Interviewer: The target is the cyanobacterial phycobilisome degradation protein NblA: MKPSQVIFPKFPVKQIAKRIIHMRQITRIDQQLFMSALLAKASLSLEEQTLVQEIYDGLNRGLIRVVE

The starting binder is a nanobody, numbered sequentially rather than by an antibody scheme: QVQLQESGGGLVQAGGSLRLSCAASGRAGSIILSGWFRQAPGKEREFVAAIMKAGDLTYDADSVKGRFAISRDNAKNTVYLQMNSLKPEDTAVYYCAAGEMRIIGGRPNINDYWGQGTQVTVSS

Predicted structure:
């Protein structure tokens, strides 16, 4: 069963992800935008998928700081 | 393939509590992000909460902050949504969603999966 359309911010995943990587930190607002956009997006480009991998790995290894 | 099965919905009085479960099967170990969305009749689906193992991140939408809590049990590949102090406006179909990441040929491959939804009805 495929659910109906969701309401999400219009920020593209790529721009959000690039900001997080550049700043080496993820804020509470970034978390909301990133996680909700990632779950709702039907497909990601190869570039977007690479950026998501970089953020995930950076969080796992402590290279991206979680901030408020 | 990843399959998601929701459970725990039902009818509850205002002020009551429910706990929703989302059990993941198949390649559940490759899930990097899980969350809950809800859709009330005549409204667009809205984000409720999400959890990501990397960075130990959880996020709750403002409309449910302080009342709902997302958590996960890694051993069971199950994500929970604890819903407290329920209000009639929480009435909706609740959908579990998960983002999977695998590395195939040295490249990330990310896919979304959704459950079928479970009805939550809060009577006044």
């Amino acid at each position: 069963m495929k659910p109906s359309q969701v309401i999400f911010p219009k920020f593209p995943v790529k721009q959000i992800a690039k900001r997080i990587i550049h700043m080496r930190q993820i804020t509470r607002i970034d978390q909301q935008l990133f996680m909700s956009a990632l779950l709702a997006k039907a497909s990601l480009s190869l570039e977007e998928q690479t950026l998501v991998q970089e953020i995930y790995d950076g969080l796992n290894r402590g290279l991206i700081r979680v901030v408020e | 393939q990843v399959q998601l099965q929701e459970s725990g919905g039902g009818l509850v009085q205002a002020g009551g509590s429910l706990r929703l479960s989302c059990a993941a099967s198949g390649r559940a170990g490759s899930i990097i992000l899980s969350g809950w969305f809800r859709q009330a009749p005549g409204k667009e689906r809205e984000f409720v909460a999400a959890i990501m193992k990397a960075g130990d991140l959880t996020y709750d939408a403002d409309s449910v902050k302080g009342r709902f809590a997302i958590s996960r049990d890694n051993a069971k590949n199950t994500v929970y949504l604890q819903m407290n102090s329920l209000k009639p406006e929480d009435t909706a179909v609740y959908y579990c969603a998960a983002g999977e990441m695998r590395i195939i040929g040295g490249r990330p491959n990310i896919n979304d999966y959704w459950g079928q939804g479970t009805q939550v009805t809060v009577s006044s």

Where does it sit?

Designer: On a largely helical surface. Binder Leu33 meets a hydrophobic patch of target Met35, Leu38 and Leu39, while binder Ile32, Met52, Ala54 and Met101 gather around target Tyr56. Every structure and outcome here is a computed prediction, untested by experiment.

Interviewer: Each round is compared with the best design so far, the reference. How would aspartate in place of Leu33, with asparagine in place of Gly55, change the interaction?

Designer: It would weaken it greatly, by prediction, leaving no reliable pose. Burying a charge in the hydrophobic patch could be costly, but the two edits cannot be separated.

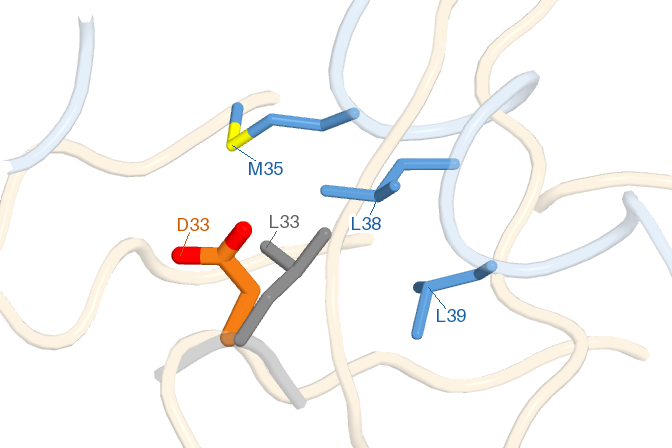
Aspartate (orange) in place of Leu33 (gray), overlaid on the earlier pose, with target Met35, Leu38 and Leu39 (blue). Dashes in these pictures mark polar contacts in a single prediction; a bond that most other predictions lack is treated as absent in the text.

Interviewer: Does leucine in place of Gly55 retain, exceed or fall short of the reference's binding?

Designer: It falls far short in the model. This CDR2 glycine grazes target Leu59 and Val66; with leucine, the binder's placement becomes uncertain.

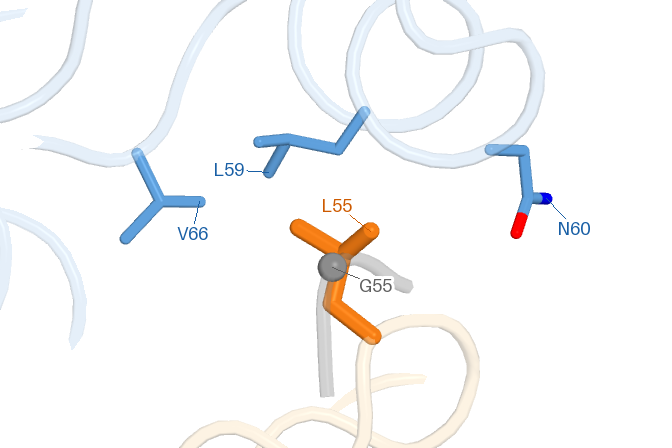
Leucine in place of Gly55, overlaid on the earlier pose, with target Leu59, Asn60 and Val66.

Interviewer: Are proline in place of Leu33 and isoleucine in place of Leu57 tolerated?

Designer: No, much predicted affinity is lost, and no dependable pose emerges. Proline may distort CDR1, or isoleucine may fit poorly where leucine meets target Gln31 and Val66.

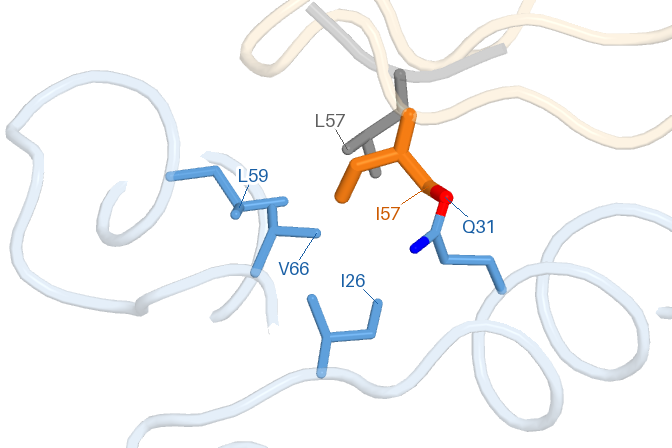
Isoleucine in place of Leu57, with target Ile26, Gln31, Leu59 and Val66.

Interviewer: Do serine in place of Leu57 and methionine in place of Ile110 weaken the interaction?

Designer: Yes, severely in the prediction, which offers no convincing complex. Serine probably sacrifices leucine's packing, though replacing Ile110, which brushes target Leu38 and Gln49, could also matter.

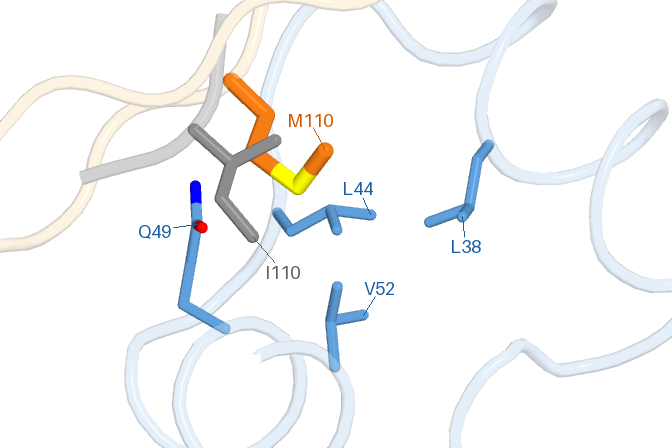
Methionine in place of Ile110, with target Leu38, Leu44, Gln49 and Val52.

Interviewer: Does alanine in place of Gly99 improve binding?

Designer: Yes, predicted binding improves greatly, and this becomes the reference. The CDR3 glycine has no consistent contact, whereas alanine rests against target Leu38. Its methyl group plausibly fills a hydrophobic gap and steadies the loop. Binder Tyr59 and Asp60 also engage target Arg28, although binder Lys65 brings a like charge nearby.

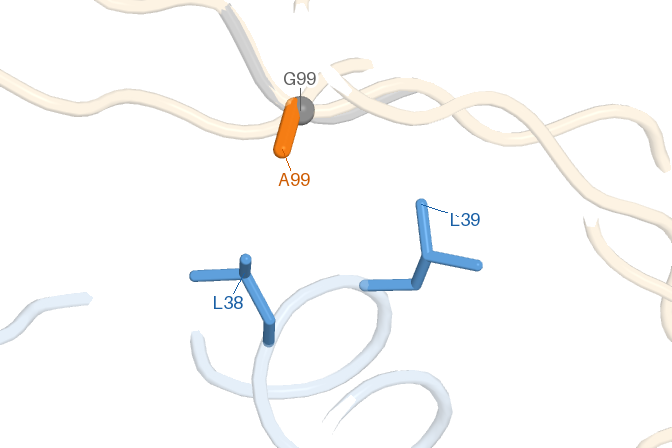
Alanine in place of Gly99, with target Leu38 and Leu39.

Interviewer: With Ala99 carried forward, would leucine in place of Gly55 outcompete the reference?

Designer: No, it is predicted to lose. Leucine settles against target Leu59, but binder Ala54 leaves target Asn60, and binder Asp60 loses its backbone hydrogen bond to target Arg28. The local gain apparently costs more elsewhere.

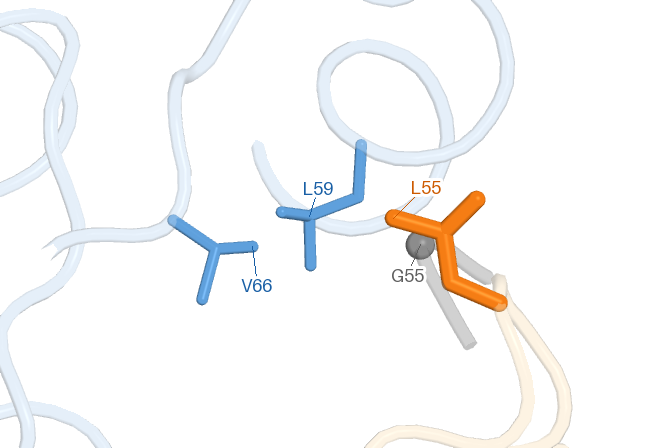
Leucine in place of Gly55, with target Leu59 and Val66.

Interviewer: How would valine in place of Ile110 change the interaction?

Designer: It is expected to weaken it sharply. In the reference, this CDR3 isoleucine nestles among target Leu44, Gln49 and Val52, with a backbone hydrogen bond to Gln49. Valine yields no trustworthy pose, perhaps because it underfills that space.

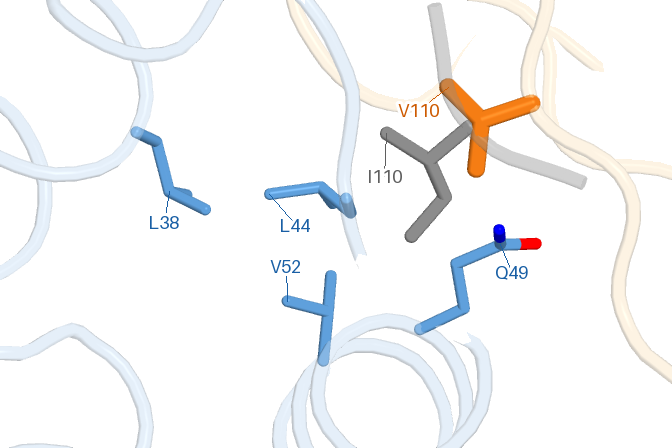
Valine in place of Ile110, with target Leu38, Leu44, Gln49 and Val52.

Interviewer: Does methionine in place of Ala97 match, beat or trail the reference?

Designer: Its computed binding trails far behind. Alanine sits snugly against target Leu39, which methionine only skims, and binder Tyr59 loses target Arg28. The longer side chain seems to unsettle the fit.

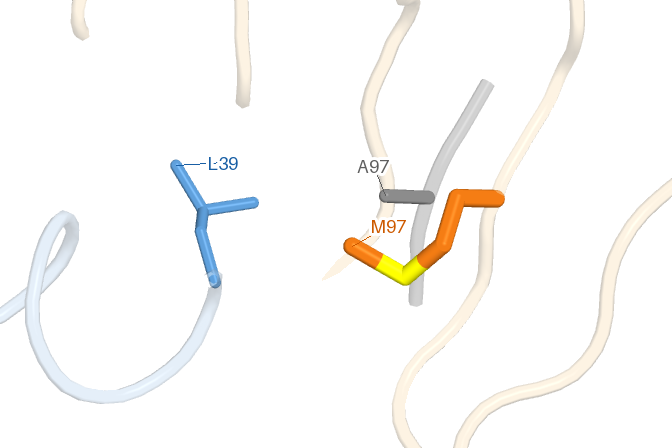
Methionine in place of Ala97, with target Leu39.

Interviewer: Is leucine in place of Met52 tolerated without loss of affinity?

Designer: No, predicted affinity drops steeply. Leucine keeps target Tyr56 and adds Met35, but binder Leu57 loses that methionine, and binder Tyr59 and Asp60 lose their hold on target Arg28. Branching may displace neighbours that flexible methionine accommodates.

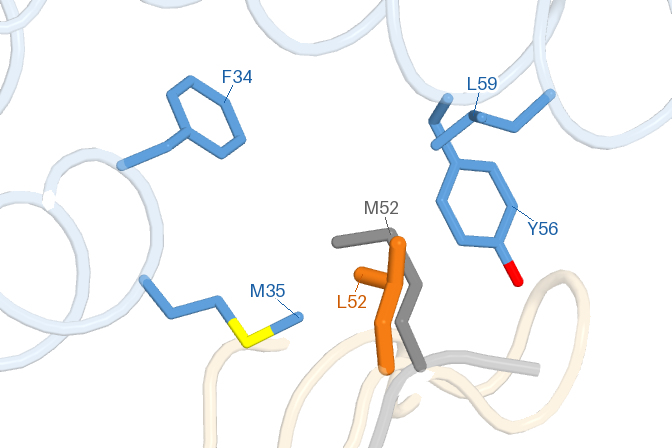
Leucine in place of Met52, with target Phe34, Met35, Tyr56 and Leu59.

Interviewer: Does alanine in place of Leu33 weaken the interaction?

Designer: No, the modelled interaction is essentially unaffected, though the reference keeps leucine. Alanine gives up target Met35 and only grazes Leu38 and Leu39, so leucine's packing apparently contributes less than its position suggests.

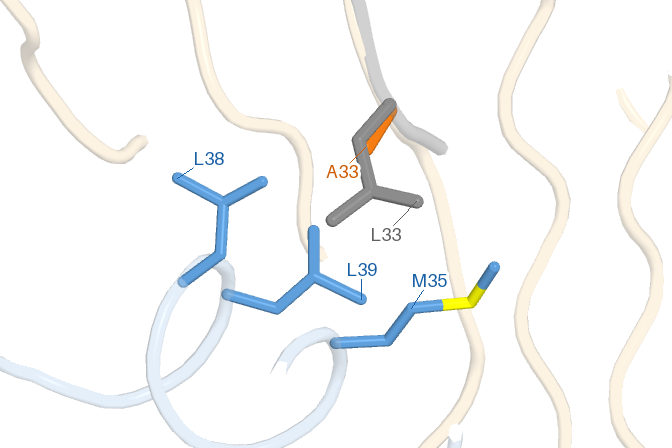
Alanine in place of Leu33, with target Met35, Leu38 and Leu39.

Interviewer: Do phenylalanine in place of Ile110 and glutamate in place of Asp112 improve binding?

Designer: No, they make predicted binding much worse. Phenylalanine keeps isoleucine's packing partners but loses the backbone hydrogen bond to target Gln49. Aspartate skims target Leu38 through Ala42, while glutamate brushes Pro3 and Lys41. Either edit could be responsible.

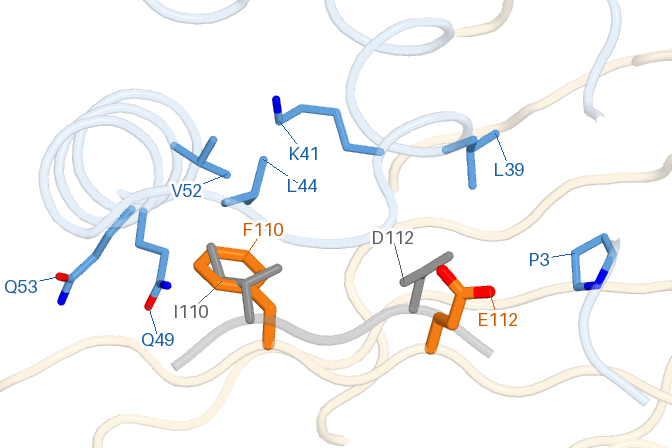
Phenylalanine and glutamate in place of Ile110 and Asp112, with target Pro3, Lys41, Leu44, Gln49 and Val52.

Interviewer: Would valine in place of Ile32, with aspartate in place of Asn109, outcompete the reference?

Designer: No, it is expected to lose heavily. Ile32 leans on target Tyr56, and Asn109 lightly touches target Gln49. Without a credible pose for the variant, the cause stays open.

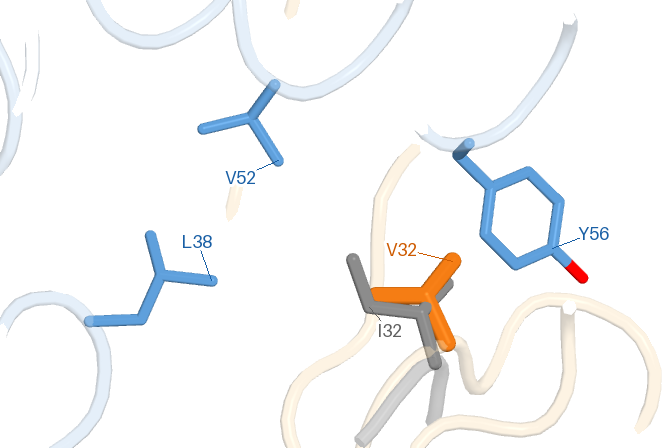
Valine in place of Ile32, with target Leu38, Val52 and Tyr56.

Interviewer: How would tryptophan in place of Ile110 change the interaction?

Designer: It would weaken it drastically in the model, which finds no firm placement. The ring is probably too bulky for the space by target Leu44 and Val52. Taken with valine, this suggests a narrow size preference.

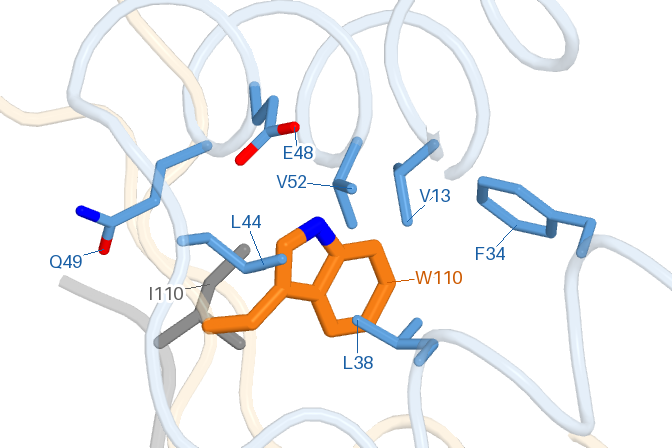
Tryptophan in place of Ile110, overlaid on the earlier pose, with target Leu38, Leu44, Gln49 and Val52.

Interviewer: Does leucine in place of Pro108 retain, exceed or fall short of the reference's binding?

Designer: It is predicted to fall far short. Proline lies against target Gln49 and Gln53. Leucine gains a backbone hydrogen bond to the former but loses the latter, and the binder shifts. Proline's rigidity may hold CDR3 in shape.

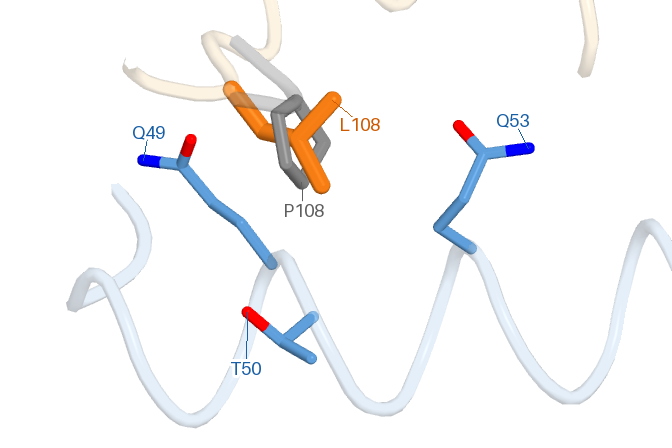
Leucine in place of Pro108, with target Gln49, Thr50 and Gln53.

Interviewer: Is leucine in place of both Tyr59 and Pro108 tolerated?

Designer: No, computed affinity falls a long way. Binder Leu59 reaches target Met35 and Ser36 but lacks tyrosine's contact with Arg28 and hydrogen bond to Gln32. Binder Leu108 behaves as before and the pose again moves, so the tyrosine's own contribution is unclear.

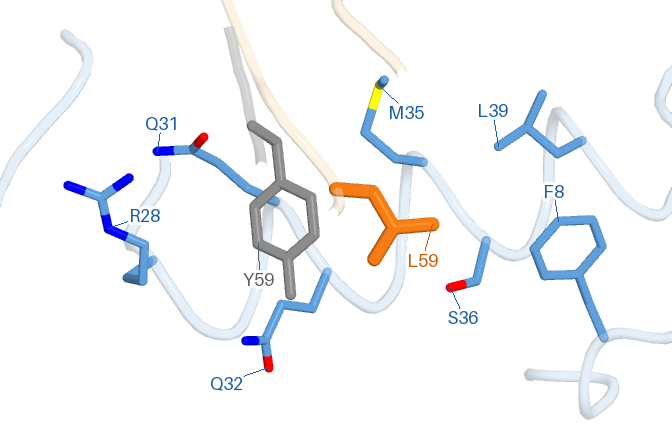
Leucine in place of Tyr59, with target Arg28, Gln32, Met35 and Ser36.

Interviewer: Does glutamine in place of Ile32 weaken the interaction?

Designer: Yes, the predicted weakening is large. Glutamine keeps the contact with target Tyr56 and adds a hydrogen bond, but the binder repositions, its Phe47, Ala50 and Ala54 losing target Ser36, Met35 and Asn60 respectively. The new bond apparently cannot compensate.

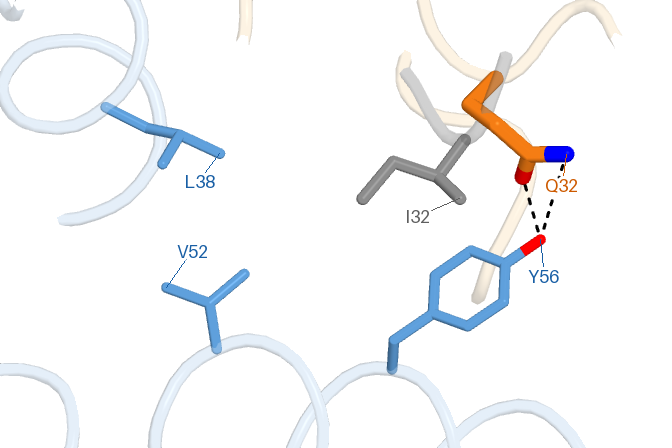
Glutamine in place of Ile32, with target Leu38, Val52 and Tyr56.

Interviewer: Does serine in place of Gly55 improve binding?

Designer: No, modelled binding is far worse. Glycine's light touches on target Leu59, Asn60 and Val66 disappear, which hardly explains so large a loss. Since leucine also hurts, this turn may need glycine's backbone freedom.

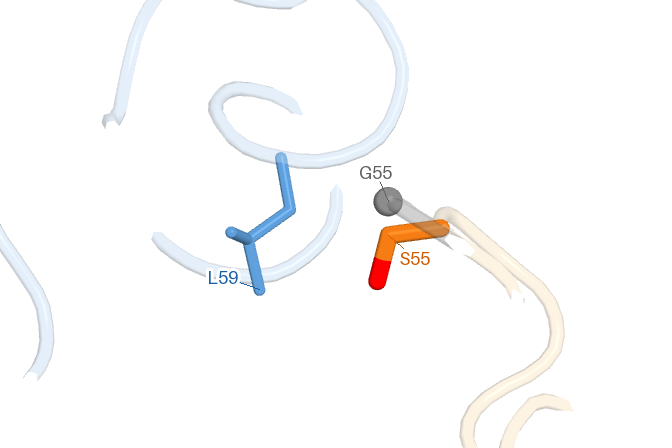
Serine in place of Gly55, with target Leu59.

Interviewer: Would serine in place of Gly29, with asparagine in place of Asp112, outcompete the reference?

Designer: Yes, plausibly: predicted binding improves, and this becomes the reference. Binder position 29 makes no lasting contact either way. Asparagine replaces aspartate's glancing contacts with a hydrogen bond to the backbone of target Leu39. Its amide can donate such a bond where a carboxylate cannot, though this round isolates neither edit.

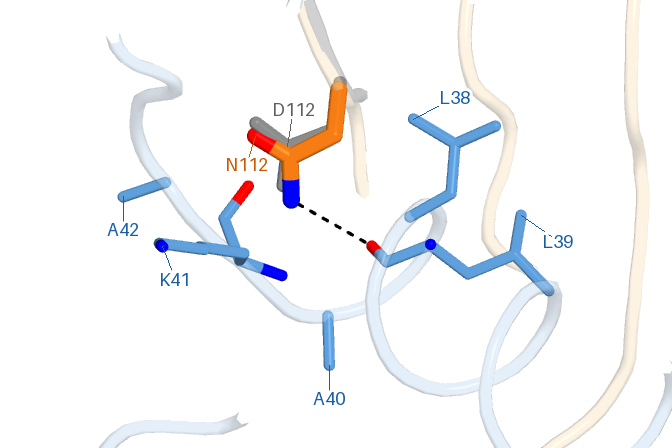
Asparagine in place of Asp112, with target Leu38 through Ala42.

Interviewer: Which design is best overall?

Designer: The one carrying Ser29, Ala99 and Asn112, predicted to bind far better than the start: QVQLQESGGGLVQAGGSLRLSCAASGRASSIILSGWFRQAPGKEREFVAAIMKAGDLTYDADSVKGRFAISRDNAKNTVYLQMNSLKPEDTAVYYCAAAEMRIIGGRPNINNYWGQGTQVTVSS

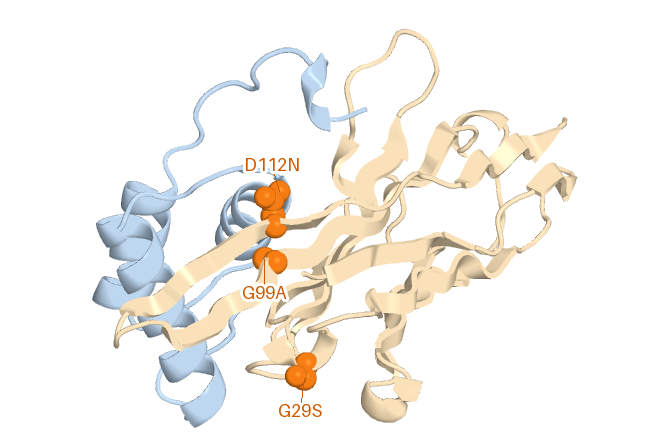
The final complex, with the target pale blue, the binder pale orange and the changed side chains as orange spheres.

Interviewer: What does this target want from a binder?

Designer: The predictions favor small hydrophobic side chains against target Leu38 and Leu39: alanine at binder positions 99 and 97. Nearby, position 33 accepts leucine or alanine. They favor binder Ile32 and Met52 against target Tyr56, Ile110 among target Leu44, Gln49 and Val52, and Pro108 and Gly55, probably for loop shape.

Binder Leu57, by target Gln31 and Val66, and binder Tyr59, by target Arg28 and Gln32, look worth keeping, as does Asn112 together with Ser29, although that evidence comes only from paired edits.

The predictions disfavor bulk at binder position 97, resizing at 110, leucine at 52 or 108, glutamine at 32 and side chains at 55. Several of those edits add a contact locally while losing others, so judge each by the whole interface.